Interviewer: The binder covers a face of a bacterial aldehyde-activating protein made of strands, flanking loops and the C-terminal tail.

The target sequence is: MRTYTGGCACGANRYEINTEPLLMAHCQCRDCQEATGSGHASVLVFPKSGAKLSGSVTEYSTKADSGETKKRAFCPTCGSPLYTFLESMPEVFVIKAGSLDDPTVFQPQMVVYTDSGCAWDYIDPALPSYPKMSPST

The starting 64-residue minibinder is: GGKRGEEEEEDEFRAAIREMEERRIKRFLEENGDEDMSEEEREEAEELIRLYEMLIEHPHDIFG

Co-folded model of the target and the binder:
């Protein structure tokens, strides 16, 4: 079992997670692009129960496509995006792979919301990809 | 094309998550050796299964 450590650029916000992630992925949705200032977010989803978070983050709310509230957390001192908390699913939380002390432990298993991906945002074409998981009728 | 619609794509996504669950549970069992699981270890395995079931049932809560 591996311990996952990391935090914001300035060190004011840190985490130590003593469980394995449930999944690792890239997400090219517009909210992830805006939250990171990039073409996608690279994320790990963890059980909340194995995590120790220190410091104080600032949060803002967005709506997922399901209509559920997501709380996106960042360091108010240096601006680093760190976490997403899910109001409908408080048992888990999301970290950004760029906040890891050792980013090489991030091994994405899929990429989602590729329909909103930009041409300049190259993602490994061998990854399973899902253009959109919309419940369209 | 409508051959591989959004419903099939979502089924493939859910299947991928189920495979991740299987591998994660297998790893958990291997870390506890080939001996009997304690009640706490059994509860941990059940919690992992529950967490993956939530991800499978509510993928749009996490992504998008």
């Amino acid at each position: 079992m591996r311990t996952y450590t990391g935090g914001c650029a300035c060190g004011a916000n840190r985490y130590e997670i003593n469980t394995e992630p449930l999944l690792m992925a890239h997400c090219q949705c517009r909210d992830c692009q805006e939250a990171t200032g990039s073409g996608h977010a690279s994320v790990l989803v963890f059980p909340k129960s194995g995590a120790k978070l220190s410091g104080s983050v600032t949060e803002y709310s967005t709506k997922a496509d399901s209509g559920e509230t997501k709380k996106r957390a960042f360091c108010p001192t240096c601006g680093s995006p760190l976490y997403t908390f899910l109001e409908s699913m408080p048992e888990v939380f999301v970290i950004k792979a760029g906040s890891l002390d050792d980013p090489t432990v991030f091994q994405p298993q899929m990429v989602v919301y590729t329909d909103s991906g930009c041409a300049w945002d190259y993602i490994d074409p061998a990854l399973p990809s899902y253009p959109k998981m919309s419940p369209s009728t | 094309g409508g051959k591989r619609g959004e419903e099939e794509e979502e089924d493939e996504f859910r299947a991928a998550i189920r495979e991740m669950e299987e591998r994660r549970i297998k790893r958990f069992l291997e870390e506890n050796g080939d001996e009997d699981m304690s009640e706490e270890e059994r509860e941990e395995a059940e919690e992992l299964i529950r967490l993956y079931e939530m991800l499978i049932e509510h993928p749009h809560d996490i992504f998008g």

How does it sit?

Designer: Its first helix runs along the target's tail, its second crosses target L22, and its closing loop sets F63 against the strands. All structures and outcomes here are computed, not measured, so they may be mistaken. Each design mutates the parent, the best binder so far.

Interviewer: Take L51->A with H60->G. Binder L51, on the second helix, touches target L22, P47 and E91; loop residue H60 lies against target S66 and M133 to P135.

Designer: The design scores level with the parent, which stays. A51 keeps only target L22, and G60 loses the hydrogen bond to the target's M133 backbone. Binder E47 picks up target P47 and S49, perhaps compensating.

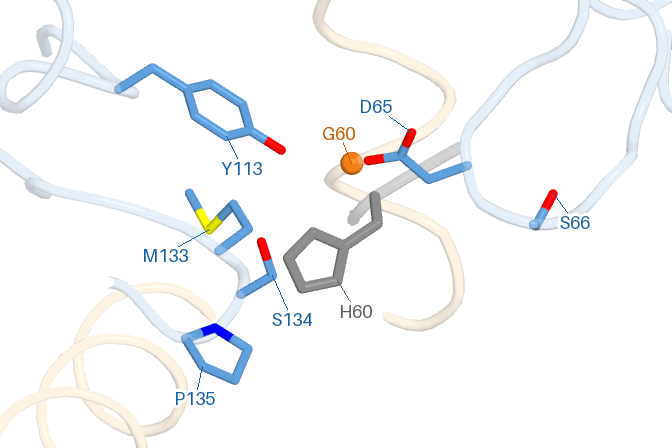
H60->G near target S66, M133 and P135, with the old side chain gray, the new one orange and target residues blue. Throughout, dashed lines are the polar contacts of just the one model drawn; the description keeps to bonds found in a majority of the models.

Interviewer: What about R24->L and M54->L? R24, on the first helix, meets target E20; M54, on the second, meets target M89 and E91.

Designer: Together they are expected to hurt. L24 has no lasting partner, and L54 reaches only target M89. Removing a positive charge beside a glutamate could be costly, as could shortening the methionine.

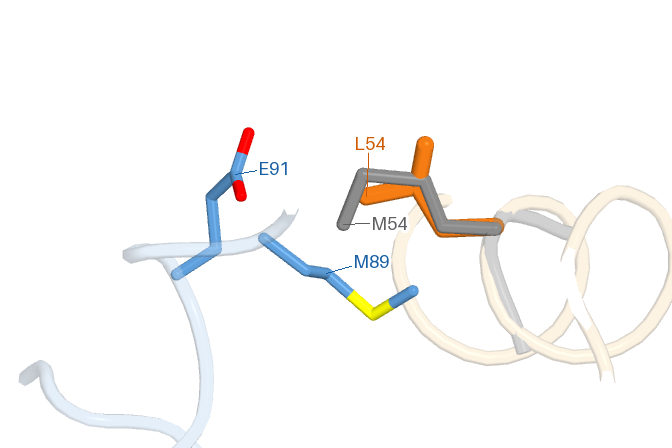
M54->L beside target M89 and E91.

Interviewer: And E31->F with L55->K? E31, on the first helix, makes no regular contact, while L55, on the second, rests against target L22.

Designer: That design scores far below the parent, and no reliable binding arrangement emerges. I suspect the lysine, which puts a charge against a hydrophobic side chain, though this pair alone cannot show it.

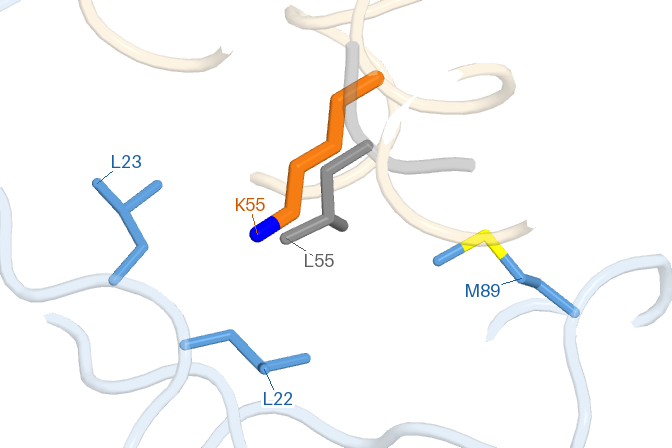
L55->K with target L22, L23 and M89.

Interviewer: On the first helix, E10 grazes target M133 and S134, and M20 touches target Q109. What do E10->F and M20->W do?

Designer: The binder is predicted to bind worse. F10 only brushes target P135, while W20 adds target L23 and M24. The extra contact doesn't explain the decline; possibly the large rings fit awkwardly or remain too exposed.

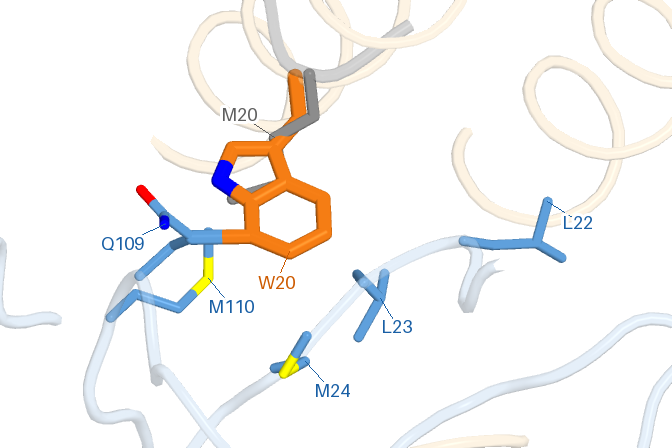
M20->W near target L23, M24 and Q109.

Interviewer: Consider E31->K, off the interface, with H60->N, where the histidine hydrogen-bonds to the target's M133 backbone.

Designer: No real change is expected, so neither is kept. K31 stays clear of the target. N60 preserves that hydrogen bond and the contact with target S66, suggesting a smaller polar group can do the job.

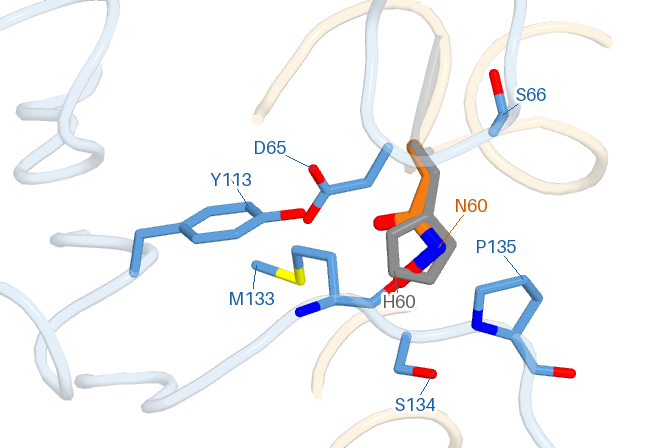
H60->N among target S66, M133 and S134.

Interviewer: How about E9->R and I62->V? E9, on the first helix, lies along target Y130 to K132, hydrogen-bonding to the K132 backbone. Loop residue I62 touches target L86 and M89.

Designer: This scores about the same as the parent. R9 retains only target P131, so the glutamate's other contacts seem dispensable. V62, still hydrophobic, keeps both neighbors and the backbone hydrogen bond to target K70.

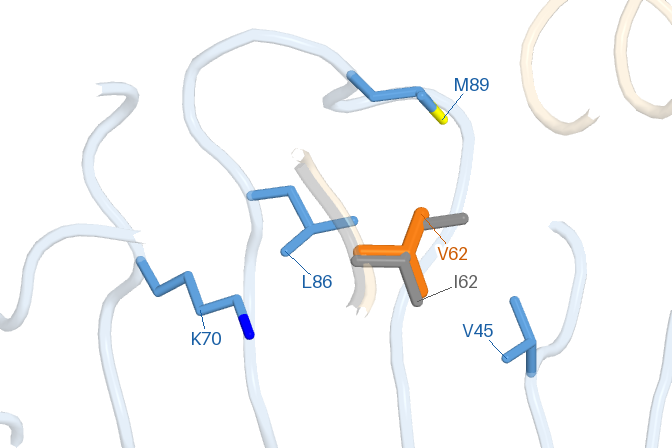
I62->V with target K70, L86 and M89.

Interviewer: E6, early in the first helix, skims target K132, S134 and S136. What happens with E6->Q plus L55->K, at the leucine against target L22?

Designer: Predicted binding is much worse, and the model cannot place the binder with confidence. L55->K has now accompanied the same collapse with different companions, so a charge on this hydrophobic patch is the likely cause.

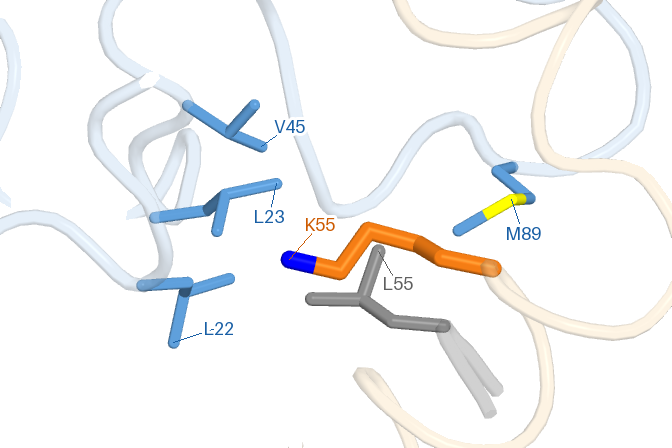
L55->K near target L22, V45 and M89.

Interviewer: Then take L55->F at that same contact, with I17->V on the first helix, where the isoleucine lightly meets target L23 and M110.

Designer: The pair scores below the parent. F55 spreads across target L22, L23 and V45, while V17 loses L23. The ring may crowd the patch, or the valine may fill too little space.

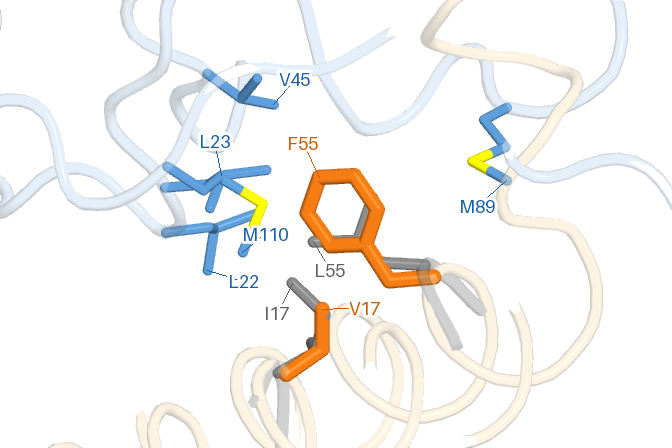
L55->F and I17->V with target L22, L23, V45 and M110.

Interviewer: What of E9->V and I62->F, replacing the glutamate along target Y130 to K132 and the isoleucine against target L86 and M89?

Designer: They are expected to make little difference, and the parent stands. V9 keeps target Y130 and P131. F62 adds target V92 but loses the backbone bond to K70. Position 62 apparently accepts hydrophobic groups of varied size.

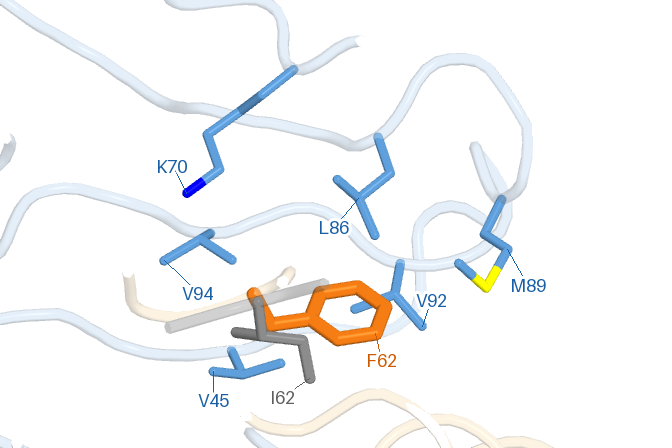
I62->F with target L86, M89 and V92.

Interviewer: F13, on the first helix, nestles among target M110, V112, Y130 and M133. F63 meets target L23, A25, C27, V112, Y113 and M133. How do F13->D and F63->W fare?

Designer: They are expected to hurt badly, leaving no trustworthy complex. Aspartate would bring charge into a hydrophobic cluster, and tryptophan may be too large for its pocket. Either could be responsible.

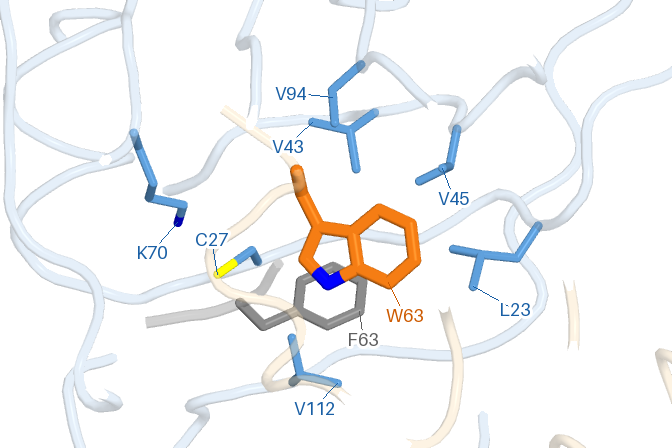
F63->W laid onto the parent's pose, with target L23, C27 and V112.

Interviewer: And F63->Y in that pocket, together with M54->K, at the methionine beside target M89 and E91?

Designer: This design is predicted to bind worse. K54 forms a salt bridge with target E91. Y63 hydrogen-bonds to target Y113 but leaves L23 and A25, and binder I62 loses its bond to target K70. Perhaps the hydroxyl shifts the loop, costing more than the polar contacts return.

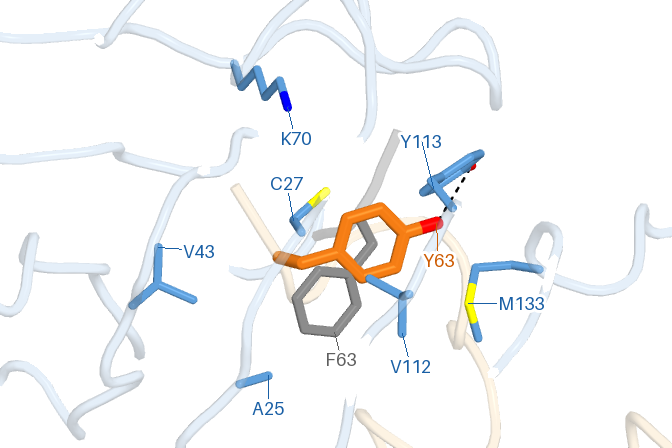
F63->Y with target A25, C27, V112 and Y113.

Interviewer: What about E10->H and A16->H on the first helix? E10 skirts target M133 and S134; A16 hardly reaches target M110 and Y130.

Designer: The design scores above the parent and replaces it. H16 settles against target M110 and P128 and hydrogen-bonds to Y130, while binder F63 gains a backbone bond to target Y113. H10 remains peripheral. A ring filling the space beside alanine is the plausible gain, although the mutations are not separated.

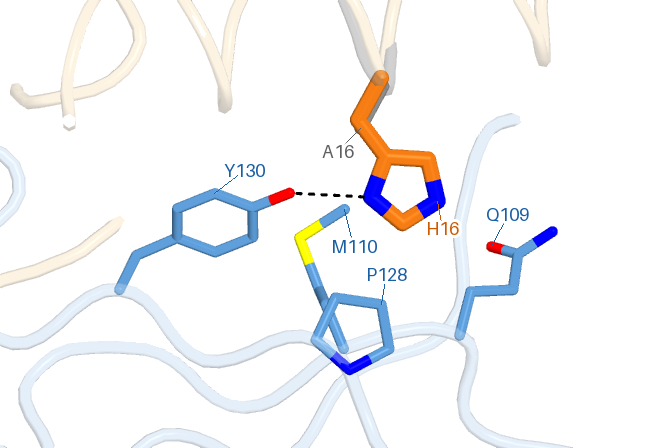
A16->H with target M110, P128 and Y130.

Interviewer: Now F13->I and Y52->S. F13 contacts target M110, Y130 and M133. Y52, on the second helix, leans on target L22 and hydrogen-bonds to its backbone.

Designer: Expected binding is far worse. I13 keeps the same neighbors, but S52 loses the hydrogen bond and nearly all contact with target L22. Binder H16 and F63 also lose hydrogen bonds to the target. Serine is probably too short, though losing the ring at 13 may contribute.

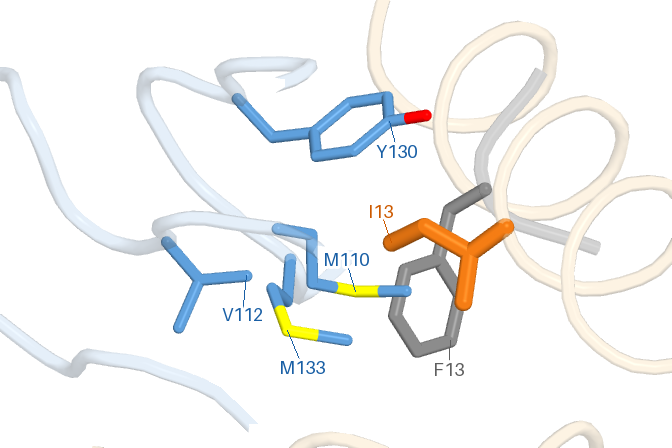
F13->I among target M110, Y130 and M133.

Interviewer: Suppose Y52->E changes that tyrosine at target L22, while E9->M changes the glutamate along target Y130 to K132.

Designer: It scores well below the parent, a large drop. M9 holds only target P131; E52 touches target L22 without the hydrogen bond. Since other designs tolerate substitutions at 9, the tyrosine looks like the important loss, with its hydrophobic ring and hydrogen-bonding tip.

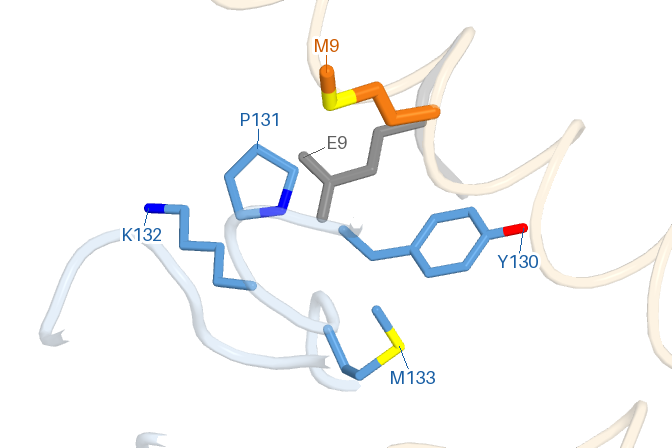
E9->M beside target Y130, P131 and K132.

Interviewer: How do E6->D and M54->F compare? E6 touches target S134 here, and M54 touches target M89 and E91.

Designer: They are expected to help, and this becomes the parent. D6 makes a salt bridge with target K132 and a hydrogen bond to S134. F54 exchanges target E91 for L86 and keeps M89. The shorter acid may position its charge better, and the ring finds more hydrophobic company; credit could belong to either.

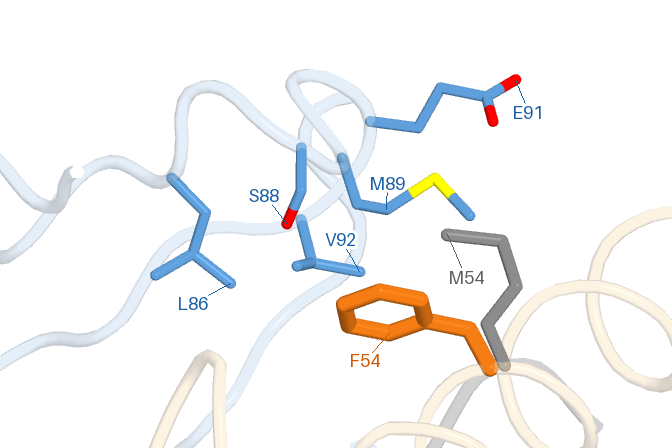
M54->F with target L86, M89 and E91.

Interviewer: In the closing loop, H60 now meets target D65, S66, M133 and P135, and G64 makes a backbone bond with target D65. What follows from H60->G and G64->Q?

Designer: The result scores alongside the parent and is not kept. G60 gives up its hydrogen bonds, while Q64 reaches target C29, A64 and Y113 and hydrogen-bonds to D65, K70 and R72. Gains and losses may cancel.

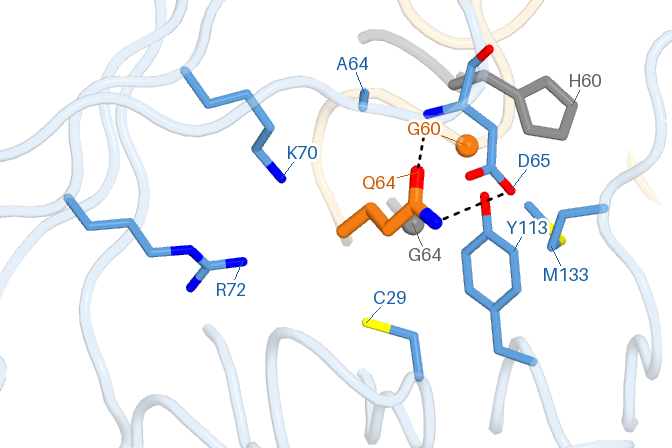
G64->Q and H60->G with target D65, K70, R72 and M133.

Interviewer: And H10->R with H60->N? H10 rests against target S136, and H60 hydrogen-bonds to target S66 and M133.

Designer: This is predicted to bind better, so both are kept. R10 hydrogen-bonds to the backbone of target S134 and P135. N60 keeps the histidine's hydrogen bonds and adds one to target Y113. H60->N appeared in a neutral design earlier, which hints at arginine's long reach, but the parent has changed since.

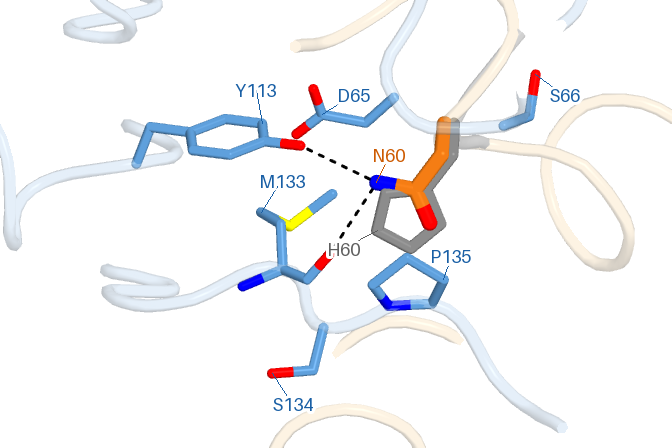
H60->N with target S66, Y113 and M133.

Interviewer: Which design is best overall?

Designer: That one, carrying E6->D, E10->R, A16->H, M54->F and H60->N. It scores far above the start, with a confidently modelled interface.

Its sequence is: GGKRGDEEERDEFRAHIREMEERRIKRFLEENGDEDMSEEEREEAEELIRLYEFLIEHPNDIFG

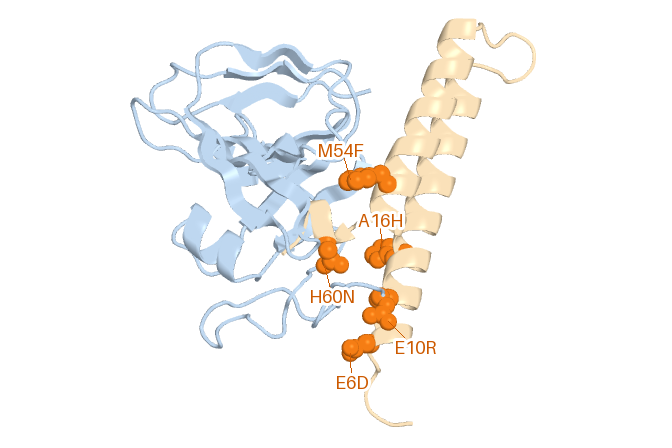
The final complex, target pale blue and binder pale orange, with side chains that differ from the start as orange spheres.

Interviewer: So what does this target want from a binder?

Designer: The predictions favor hydrophobic anchors: F13 against target M110, Y130 and M133, F63 in the pocket by target A25 and V112, and Y52 and L55 at target L22. They also favor phenylalanine at 54, by target L86 and M89, and histidine at 16, by target Y130. Along the target's tail, they prefer aspartate at 6 and arginine at 10, with asparagine at 60. Binder positions 9 and 60 tolerate variety, and 62 accepts different hydrophobic groups.

Because mutations come in pairs, individual preferences are inferred. The predictions argue against lysine at 55, replacing Y52 or F13, and enlarging F63. Added contact alone is no guide, as the designs carrying W20 and F55 show.